Student: The target is a putative NUDIX hydrolase: MSVKNFVRVIIQNEKGELLVIFEKKWNCWVFPGGKIEPNEAPLEAAKREAFEETNLVIEDLEIVAEKVFSGKNQSCIGYLVKVNRYSGEVKNKELEKIADIKFKQIDYEFAVNRLFYAIEF

The starting nanobody, numbered sequentially, is: QVQLVESGGGLVQAGGSLRLSCAASGFTFRRAVMYWYRQAPGKEREWVAAINLRTGITRYADSVKGRFTISRDNAKNTVYLQMNSLKPEDTAVYYCNVELRIASLYTEEYWGQGTQVTVSA

Here is the predicted structure of the unmutated complex.
Amino acid sequence: MSVKNFVRVIIQNEKGELLVIFEKKWNCWVFPGGKIEPNEAPLEAAKREAFEETNLVIEDLEIVAEKVFSGKNQSCIGYLVKVNRYSGEVKNKELEKIADIKFKQIDYEFAVNRLFYAIEF
Amino acid sequence: QVQLVESGGGLVQAGGSLRLSCAASGFTFRRAVMYWYRQAPGKEREWVAAINLRTGITRYADSVKGRFTISRDNAKNTVYLQMNSLKPEDTAVYYCNVELRIASLYTEEYWGQGTQVTVSA
Repeated sequence: MSVKNFVRVIIQNEKGELLVIFEKKWNCWVFPGGKIEPNEAPLEAAKREAFEETNLVIEDLEIVAEKVFSGKNQSCIGYLVKVNRYSGEVKNKELEKIADIKFKQIDYEFAVNRLFYAIEF
Repeated sequence: QVQLVESGGGLVQAGGSLRLSCAASGFTFRRAVMYWYRQAPGKEREWVAAINLRTGITRYADSVKGRFTISRDNAKNTVYLQMNSLKPEDTAVYYCNVELRIASLYTEEYWGQGTQVTVSA
């Protein structure tokens, strides 16, 4: 079974707050996002996952980082996507997986390092 | 490299107790979920208990609830399975397993070699 690549999206509101979701399984905050499906581009996956998880329609997207994550015998690529325009109201559309979704006041550099590179929060 | 070493198995009479240990190394302990599984002769491997190493949240299979307790010692990078009120049907090889989060959407599993538990009538 091949490991799928994934996207995480950065959505920032007018107050400078970052949209984060609380994962039930891992009991921590991360950026919205998901696995990239076969024949799906990273930016397509970003749009789909943002809507599926948070109800937001995102546009004007930019890949701002990509990192190879290597395990025992496999690796995958994580893409960090900056969202320059979004619309809609935030709603938790995956209640079985997501315990909370909110805009939080988090230092941008701190959030990227913890929620994408280090996966700690 | 990830290593899991189980110990504490043995022969015990029905109604007795044993404590299994799984010493872990080669990964950031608090970024993982660890499991105990068991496999009786001629049967499929089955899940027994789980613990999130960051939060301490635990889960148990119905067949062991109230009798088994999974716990951790973060200072020693060790997970325990306290098994009380043992029954002959608990006879199995017990395996320690870790689901290690390499990236927010990429995990890998690693297995120990197992420790035999035999419960005599």

Tutor: All structures and binding effects discussed here are computed, not measured in a laboratory.

Student: Quick sanity check on Glu99Gln in the binder's CDR3: gain, loss, or wash?

Tutor: A large predicted loss. Glu99 forms a salt bridge with the target's Lys25 and lies against its Trp26. Glutamine keeps the shape but drops the charge, and the mutant has no reliable docked position, which suggests the charge matters.

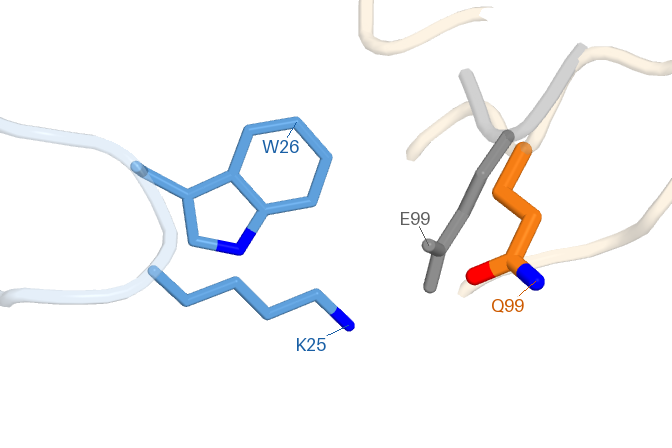
Glu99Gln laid onto the parent's pose near Lys25 and Trp26, with the old side chain gray, the new one orange and target residues blue. Only one of the repeated predictions is pictured each time, with dashes for its possible hydrogen bonds; only those that persist from model to model count as bonds in the text.

Student: Could Glu99Val weaken the interaction with the target?

Tutor: Yes, it likely weakens it greatly, and the binding mode again becomes uncertain. Valine is hydrophobic, which might suit the target's Trp26, but it cannot pair with Lys25. Both swaps point to a need for the carboxylate.

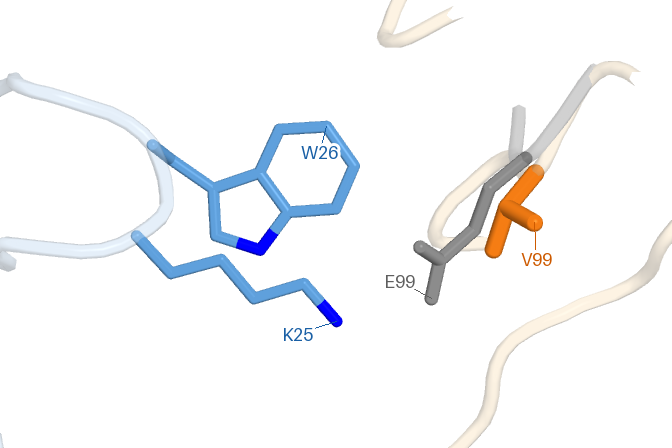
Glu99Val laid onto the parent's pose, beside target Lys25 and Trp26.

Student: Is binding diminished in the Ile102Leu mutant, also in CDR3?

Tutor: Yes, sharply, by prediction. Ile102 rests on the target's Phe69, while the leucine mutant cannot be placed with confidence. The two side chains are equally large and greasy, so the contact doesn't explain this. Perhaps isoleucine's branching next to the backbone helps shape the loop.

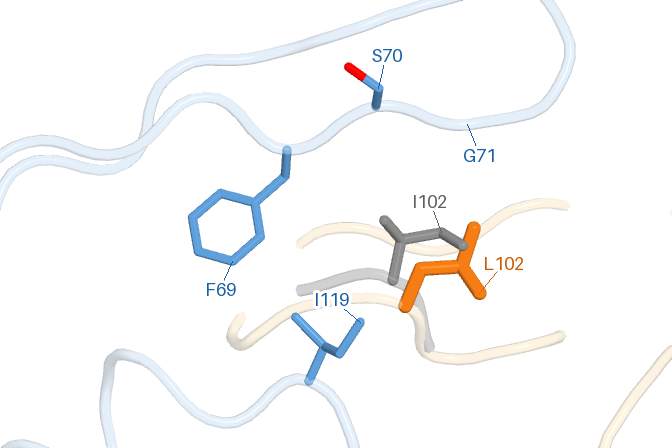
Ile102Leu with target Phe69, Ser70, Gly71 and Ile119.

Student: Suppose Arg101Glu and Leu105Gly were both present in CDR3. Would this be a poorer binder?

Tutor: Yes, a far poorer one is expected, with no dependable pose. Arg101 sits near the target's like-charged Arg8, but it also pairs with Glu23 and touches Trp26. Leu105 covers the target's Phe6, Arg8 and Gly34. Reversing the charge could repel Glu23, and glycine removes the leucine's packing. Either or both could be responsible.

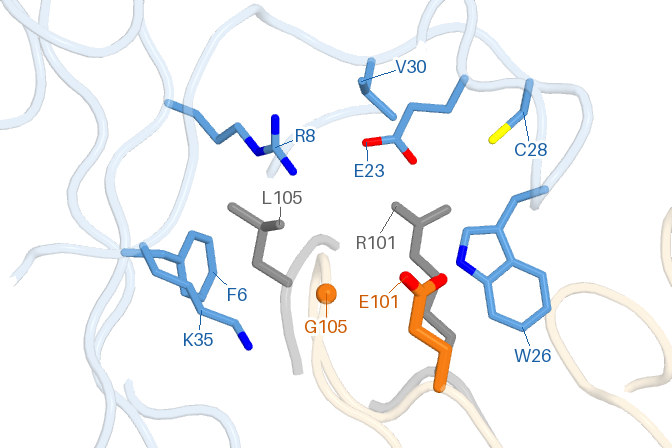
Arg101Glu and Leu105Gly amid target Phe6, Arg8, Glu23, Trp26 and Lys35.

Student: Categorise Leu105Trp: affinity-enhancing, affinity-reducing, or affinity-neutral.

Tutor: Affinity-neutral, as modelled. Tryptophan keeps leucine's contacts and reaches the target's Gly33 and Lys35 too. The binder's Ser104 picks up target Phe6, but its Tyr106 loses Phe69. There seems to be room for a ring, though the wider contact brings no net benefit.

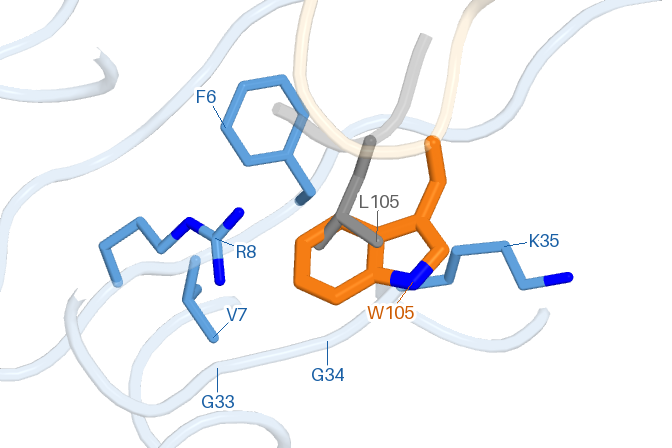
Leu105Trp with target Phe6, Arg8, Gly33, Gly34 and Lys35.

Student: If Tyr106Lys were made next door, would binding suffer?

Tutor: Yes, predicted binding suffers badly. Tyr106 nestles among the target's Val3, Phe69, Gly71, Gln74 and Cys76, and hydrogen-bonds to the Gln74 backbone. With lysine, no trustworthy complex emerges. A flexible, charged chain is probably a poor substitute for a broad ring on this largely nonpolar patch.

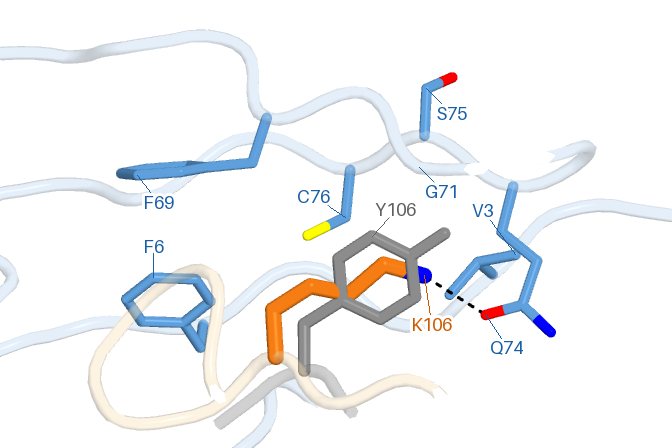
Tyr106Lys with target Val3, Phe69, Gly71, Gln74 and Cys76.

Student: What about Val33Phe in CDR1: gain, loss, or wash?

Tutor: A predicted gain, so this mutant becomes the parent sequence. Valine touches only the target's Trp26, whereas phenylalanine also reaches Lys25. The added hydrophobic coverage plausibly outweighs two lost contacts, binder Tyr106 against target Gln74 and binder Thr107 against Trp26.

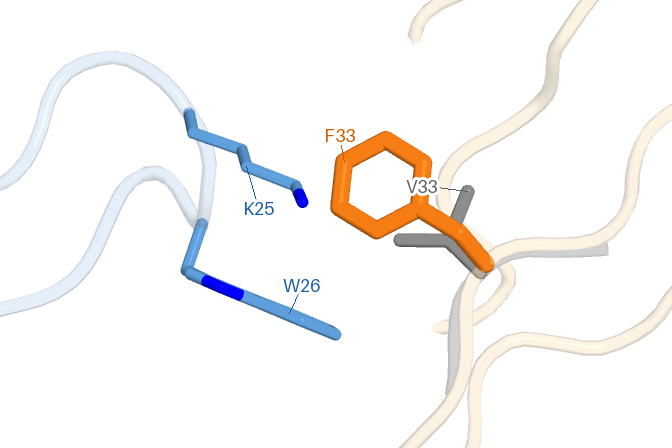
Val33Phe beside target Lys25 and Trp26.

Student: Could Tyr106Leu weaken the interaction?

Tutor: Yes, it likely does. In this parent sequence, Tyr106 hydrogen-bonds to the target backbone at Gly71 and Gln74. Leucine keeps the contacts with Val3, Phe69 and Cys76, but loses both bonds and the packing against Gly71. Hydrophobicity alone seems to do only part of tyrosine's job.

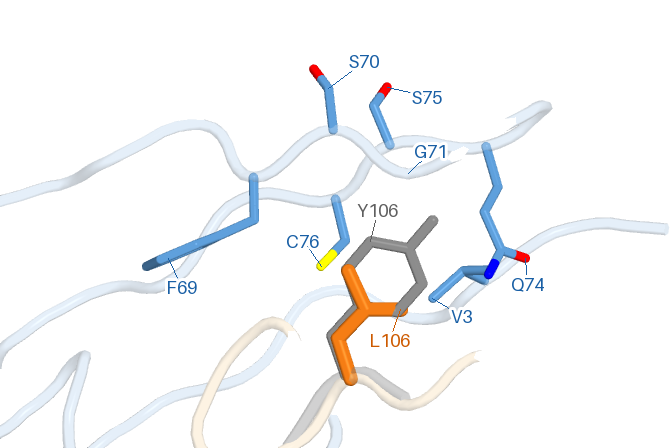
Tyr106Leu with target Val3, Phe69, Gly71, Gln74 and Cys76.

Student: Is binding diminished by Ala103Ser in CDR3?

Tutor: Yes, the computed drop is large, and the docking becomes unreliable. Alanine's methyl group tucks against the target's Phe6 and Phe69. Serine probably pays for putting a hydroxyl beside those rings, which are poor replacements for its hydrogen bonds with water.

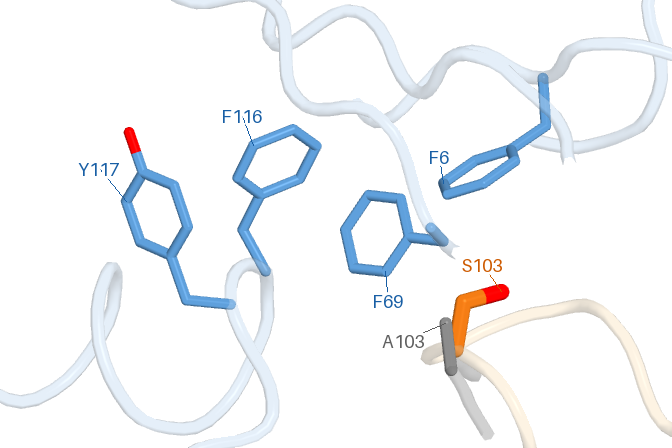
Ala103Ser with target Phe6, Phe69, Phe116 and Tyr117.

Student: Suppose CDR1 carried Arg31Leu. Would it be a poorer binder?

Tutor: Yes, a much poorer one is predicted, with no well-defined placement. Arg31 only grazes the target's Tyr117 in the parent sequence, so its contacts don't account for so large an effect.

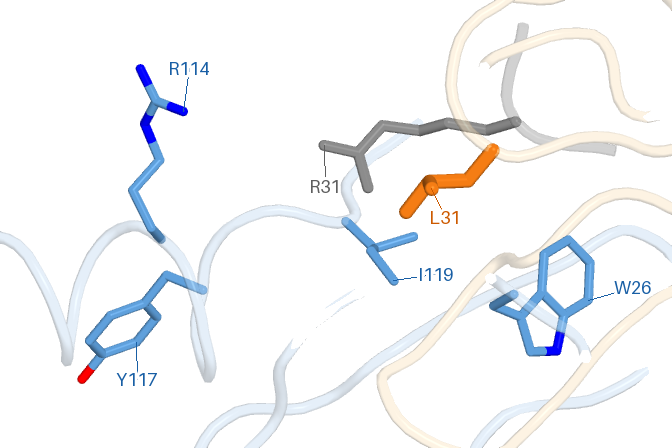
Arg31Leu near target Trp26, Arg114, Tyr117 and Ile119.

Student: How would you categorise Arg31Lys?

Tutor: Strongly affinity-reducing, in the prediction. Lysine makes no consistent contact with the target, and keeping the positive charge is evidently not enough. Arginine's particular shape or hydrogen bonding may matter: in the starting design it bonds to the backbone of target Ala118.

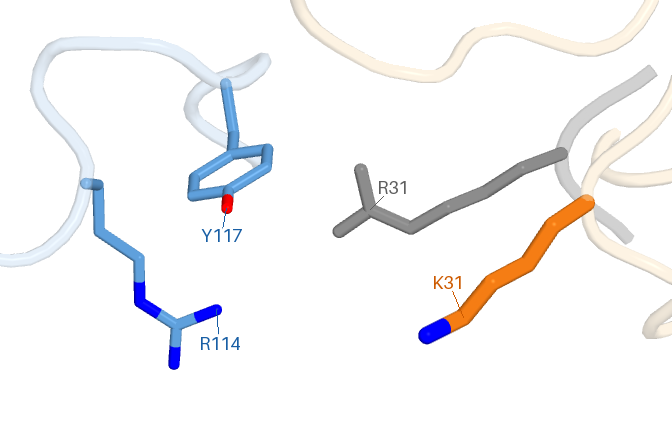
Arg31Lys near target Arg114 and Tyr117.

Student: If Leu105Phe were made, would binding suffer?

Tutor: No, it is expected to improve, and this becomes the parent sequence. Phenylalanine adds the target's Gly33 and Lys35 to leucine's Phe6, Arg8 and Gly34. Its neighbours adjust: binder Ile102 gains target Gly71, Ser104 trades Tyr117 and a bond to the Phe116 backbone for Phe6, and Tyr106 trades Phe69 for Gln74. Tryptophan reaches the same residues without benefit, albeit in an earlier parent, so the smaller ring may simply fit better.

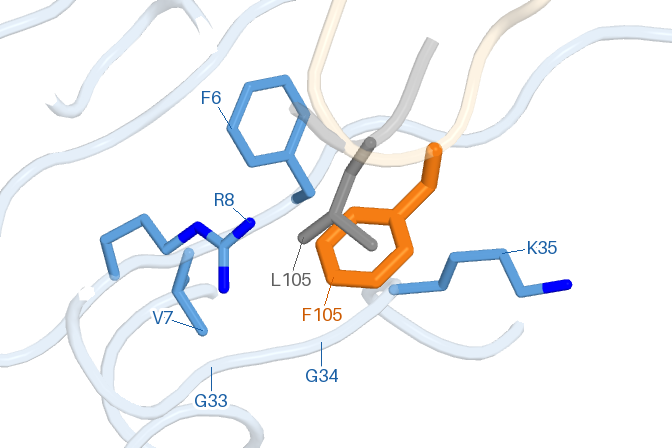
Leu105Phe with target Phe6, Arg8, Gly33, Gly34 and Lys35.

Student: Quick check on Ala32Val in CDR1 with Glu108Arg in CDR3: gain, loss, or wash?

Tutor: A heavy predicted loss, leaving the pose in doubt. Ala32 just brushes the target's Trp26. Glu108 lies along target Gly71 and Lys72 and hydrogen-bonds to the Lys72 backbone. Arginine could lose that bond and repel the lysine, or valine could crowd CDR1. The two effects can't be separated.

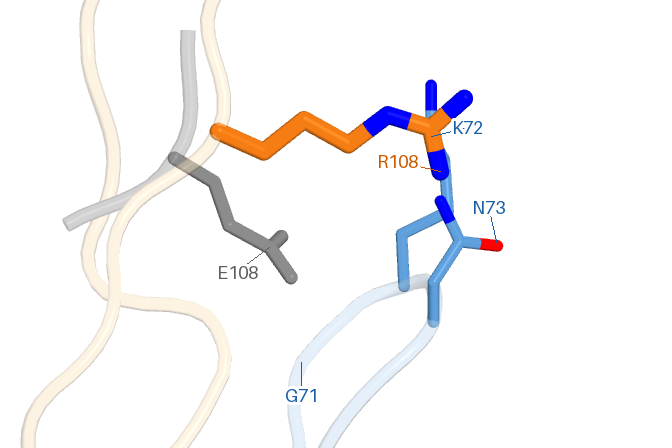
Glu108Arg laid onto the parent's pose, near target Gly71, Lys72 and Asn73.

Student: Could Thr55Gln in CDR2 weaken the interaction?

Tutor: Yes, that is the expectation. Threonine only skims the target's Asn27, and glutamine makes fuller contact, while binder Thr107 regains Trp26. However, binder Arg54 loses its hydrogen bond to the Trp26 backbone. The longer side chain may disturb its neighbour.

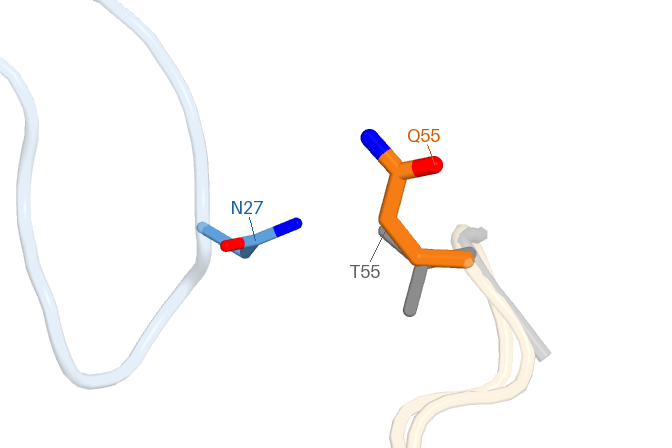
Thr55Gln beside target Asn27.

Student: Is binding diminished with Phe33Ile plus Arg54Gly?

Tutor: No, it is predicted to stay about level, and the parent sequence stands. Isoleucine keeps phenylalanine's contacts with the target's Lys25 and Trp26. Glycine gives up Arg54's bonds to the Trp26 and Asn27 backbone, and its salt bridge with target Glu120. Either those are dispensable or isoleucine compensates for them.

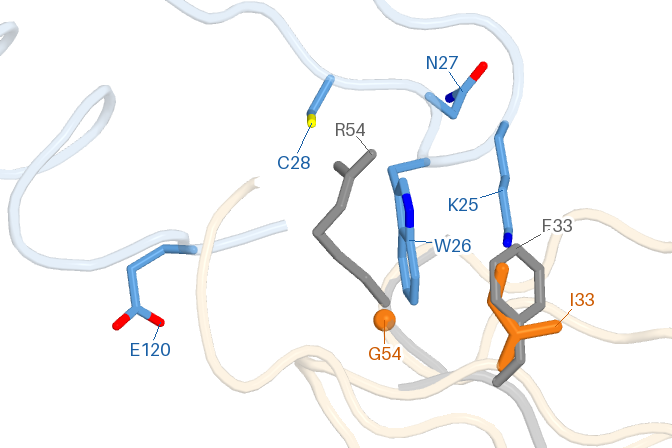
Phe33Ile and Arg54Gly with target Lys25, Trp26, Asn27 and Glu120.

Student: Suppose Ile102Gly and Tyr106Gly were present. Would that make a poorer binder?

Tutor: Yes, far poorer by prediction, with no credible docking. Ile102 now leans on the target's Gly71, and Tyr106 contacts Val3, Gly71, Gln74 and Cys76, bonding to the Gln74 backbone. Two glycines remove both side chains and probably loosen CDR3, though each swap's share is unknown.

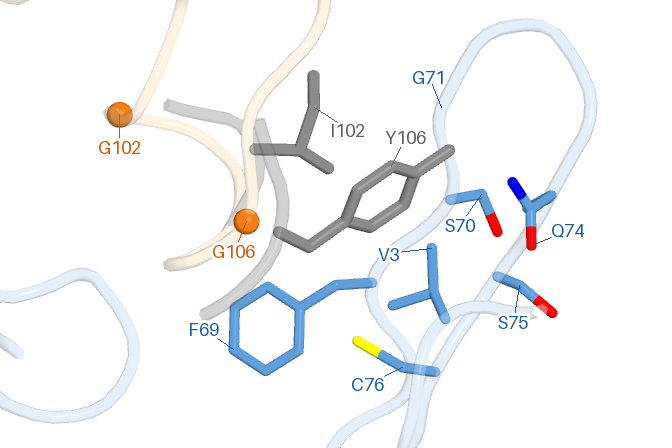
Ile102Gly and Tyr106Gly laid onto the parent's pose, near target Val3, Gly71, Gln74 and Cys76.

Student: How would you categorise Phe33Ile with Thr55Val?

Tutor: Affinity-enhancing, as computed, so both swaps are kept. Ile33 still covers the target's Lys25 and Trp26, and Val55 settles against Asn27, which threonine hardly reaches. Valine resembles threonine with a methyl in place of the hydroxyl, so it may add contact without glutamine's length. Neither swap appears alone, so the credit belongs to the pair.

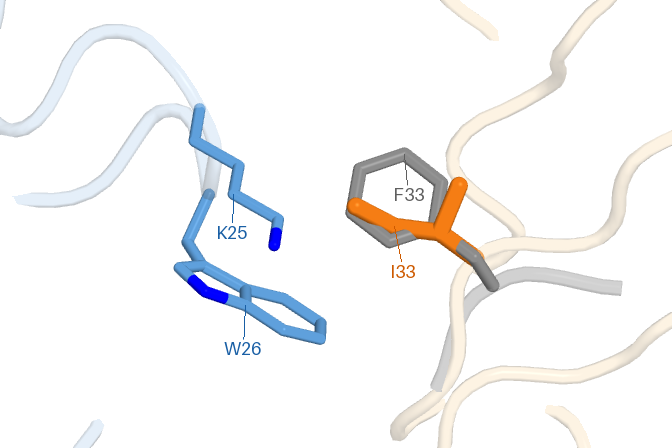
Phe33Ile beside target Lys25 and Trp26.

Student: Which design is best overall?

Tutor: That last mutant, which carries Val33Ile, Thr55Val and Leu105Phe relative to the start. It is predicted to bind far better than the starting design, with a confidently modelled interface.

Its sequence is: QVQLVESGGGLVQAGGSLRLSCAASGFTFRRAIMYWYRQAPGKEREWVAAINLRVGITRYADSVKGRFTISRDNAKNTVYLQMNSLKPEDTAVYYCNVELRIASFYTEEYWGQGTQVTVSA

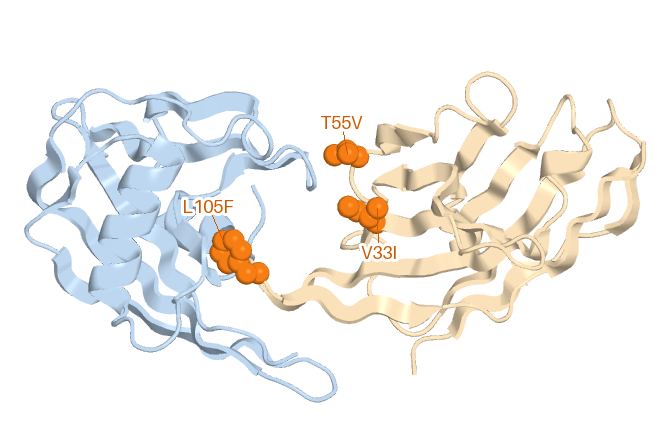
The final complex, with the target pale blue, the binder pale orange and side chains that differ from the start as orange spheres.

Student: So what does this target want from a binder?

Tutor: The predictions favor a CDR3 that carries most of the interface. It needs an acidic Glu99 facing the target's Lys25, a small nonpolar Ala103 against Phe6 and Phe69, and Tyr106 for both packing and hydrogen bonding near Gln74. Phe105 suits the patch from Phe6 to Lys35, and position 102 prefers isoleucine to leucine. Arg101 by target Glu23 and Glu108 by Lys72 look worth keeping, though each is only changed as part of a pair.

Outside CDR3, they favor a hydrophobic residue larger than valine at 33, over the target's Lys25 and Trp26, and arginine at 31 despite its sparse contacts. With Ile33, they favor compact Val55 against Asn27.

They argue against neutralising Glu99, adding a hydroxyl at 103, replacing Tyr106 or putting glutamine at 55. Even conservative swaps can be costly, and extra contact alone does not ensure better predicted binding.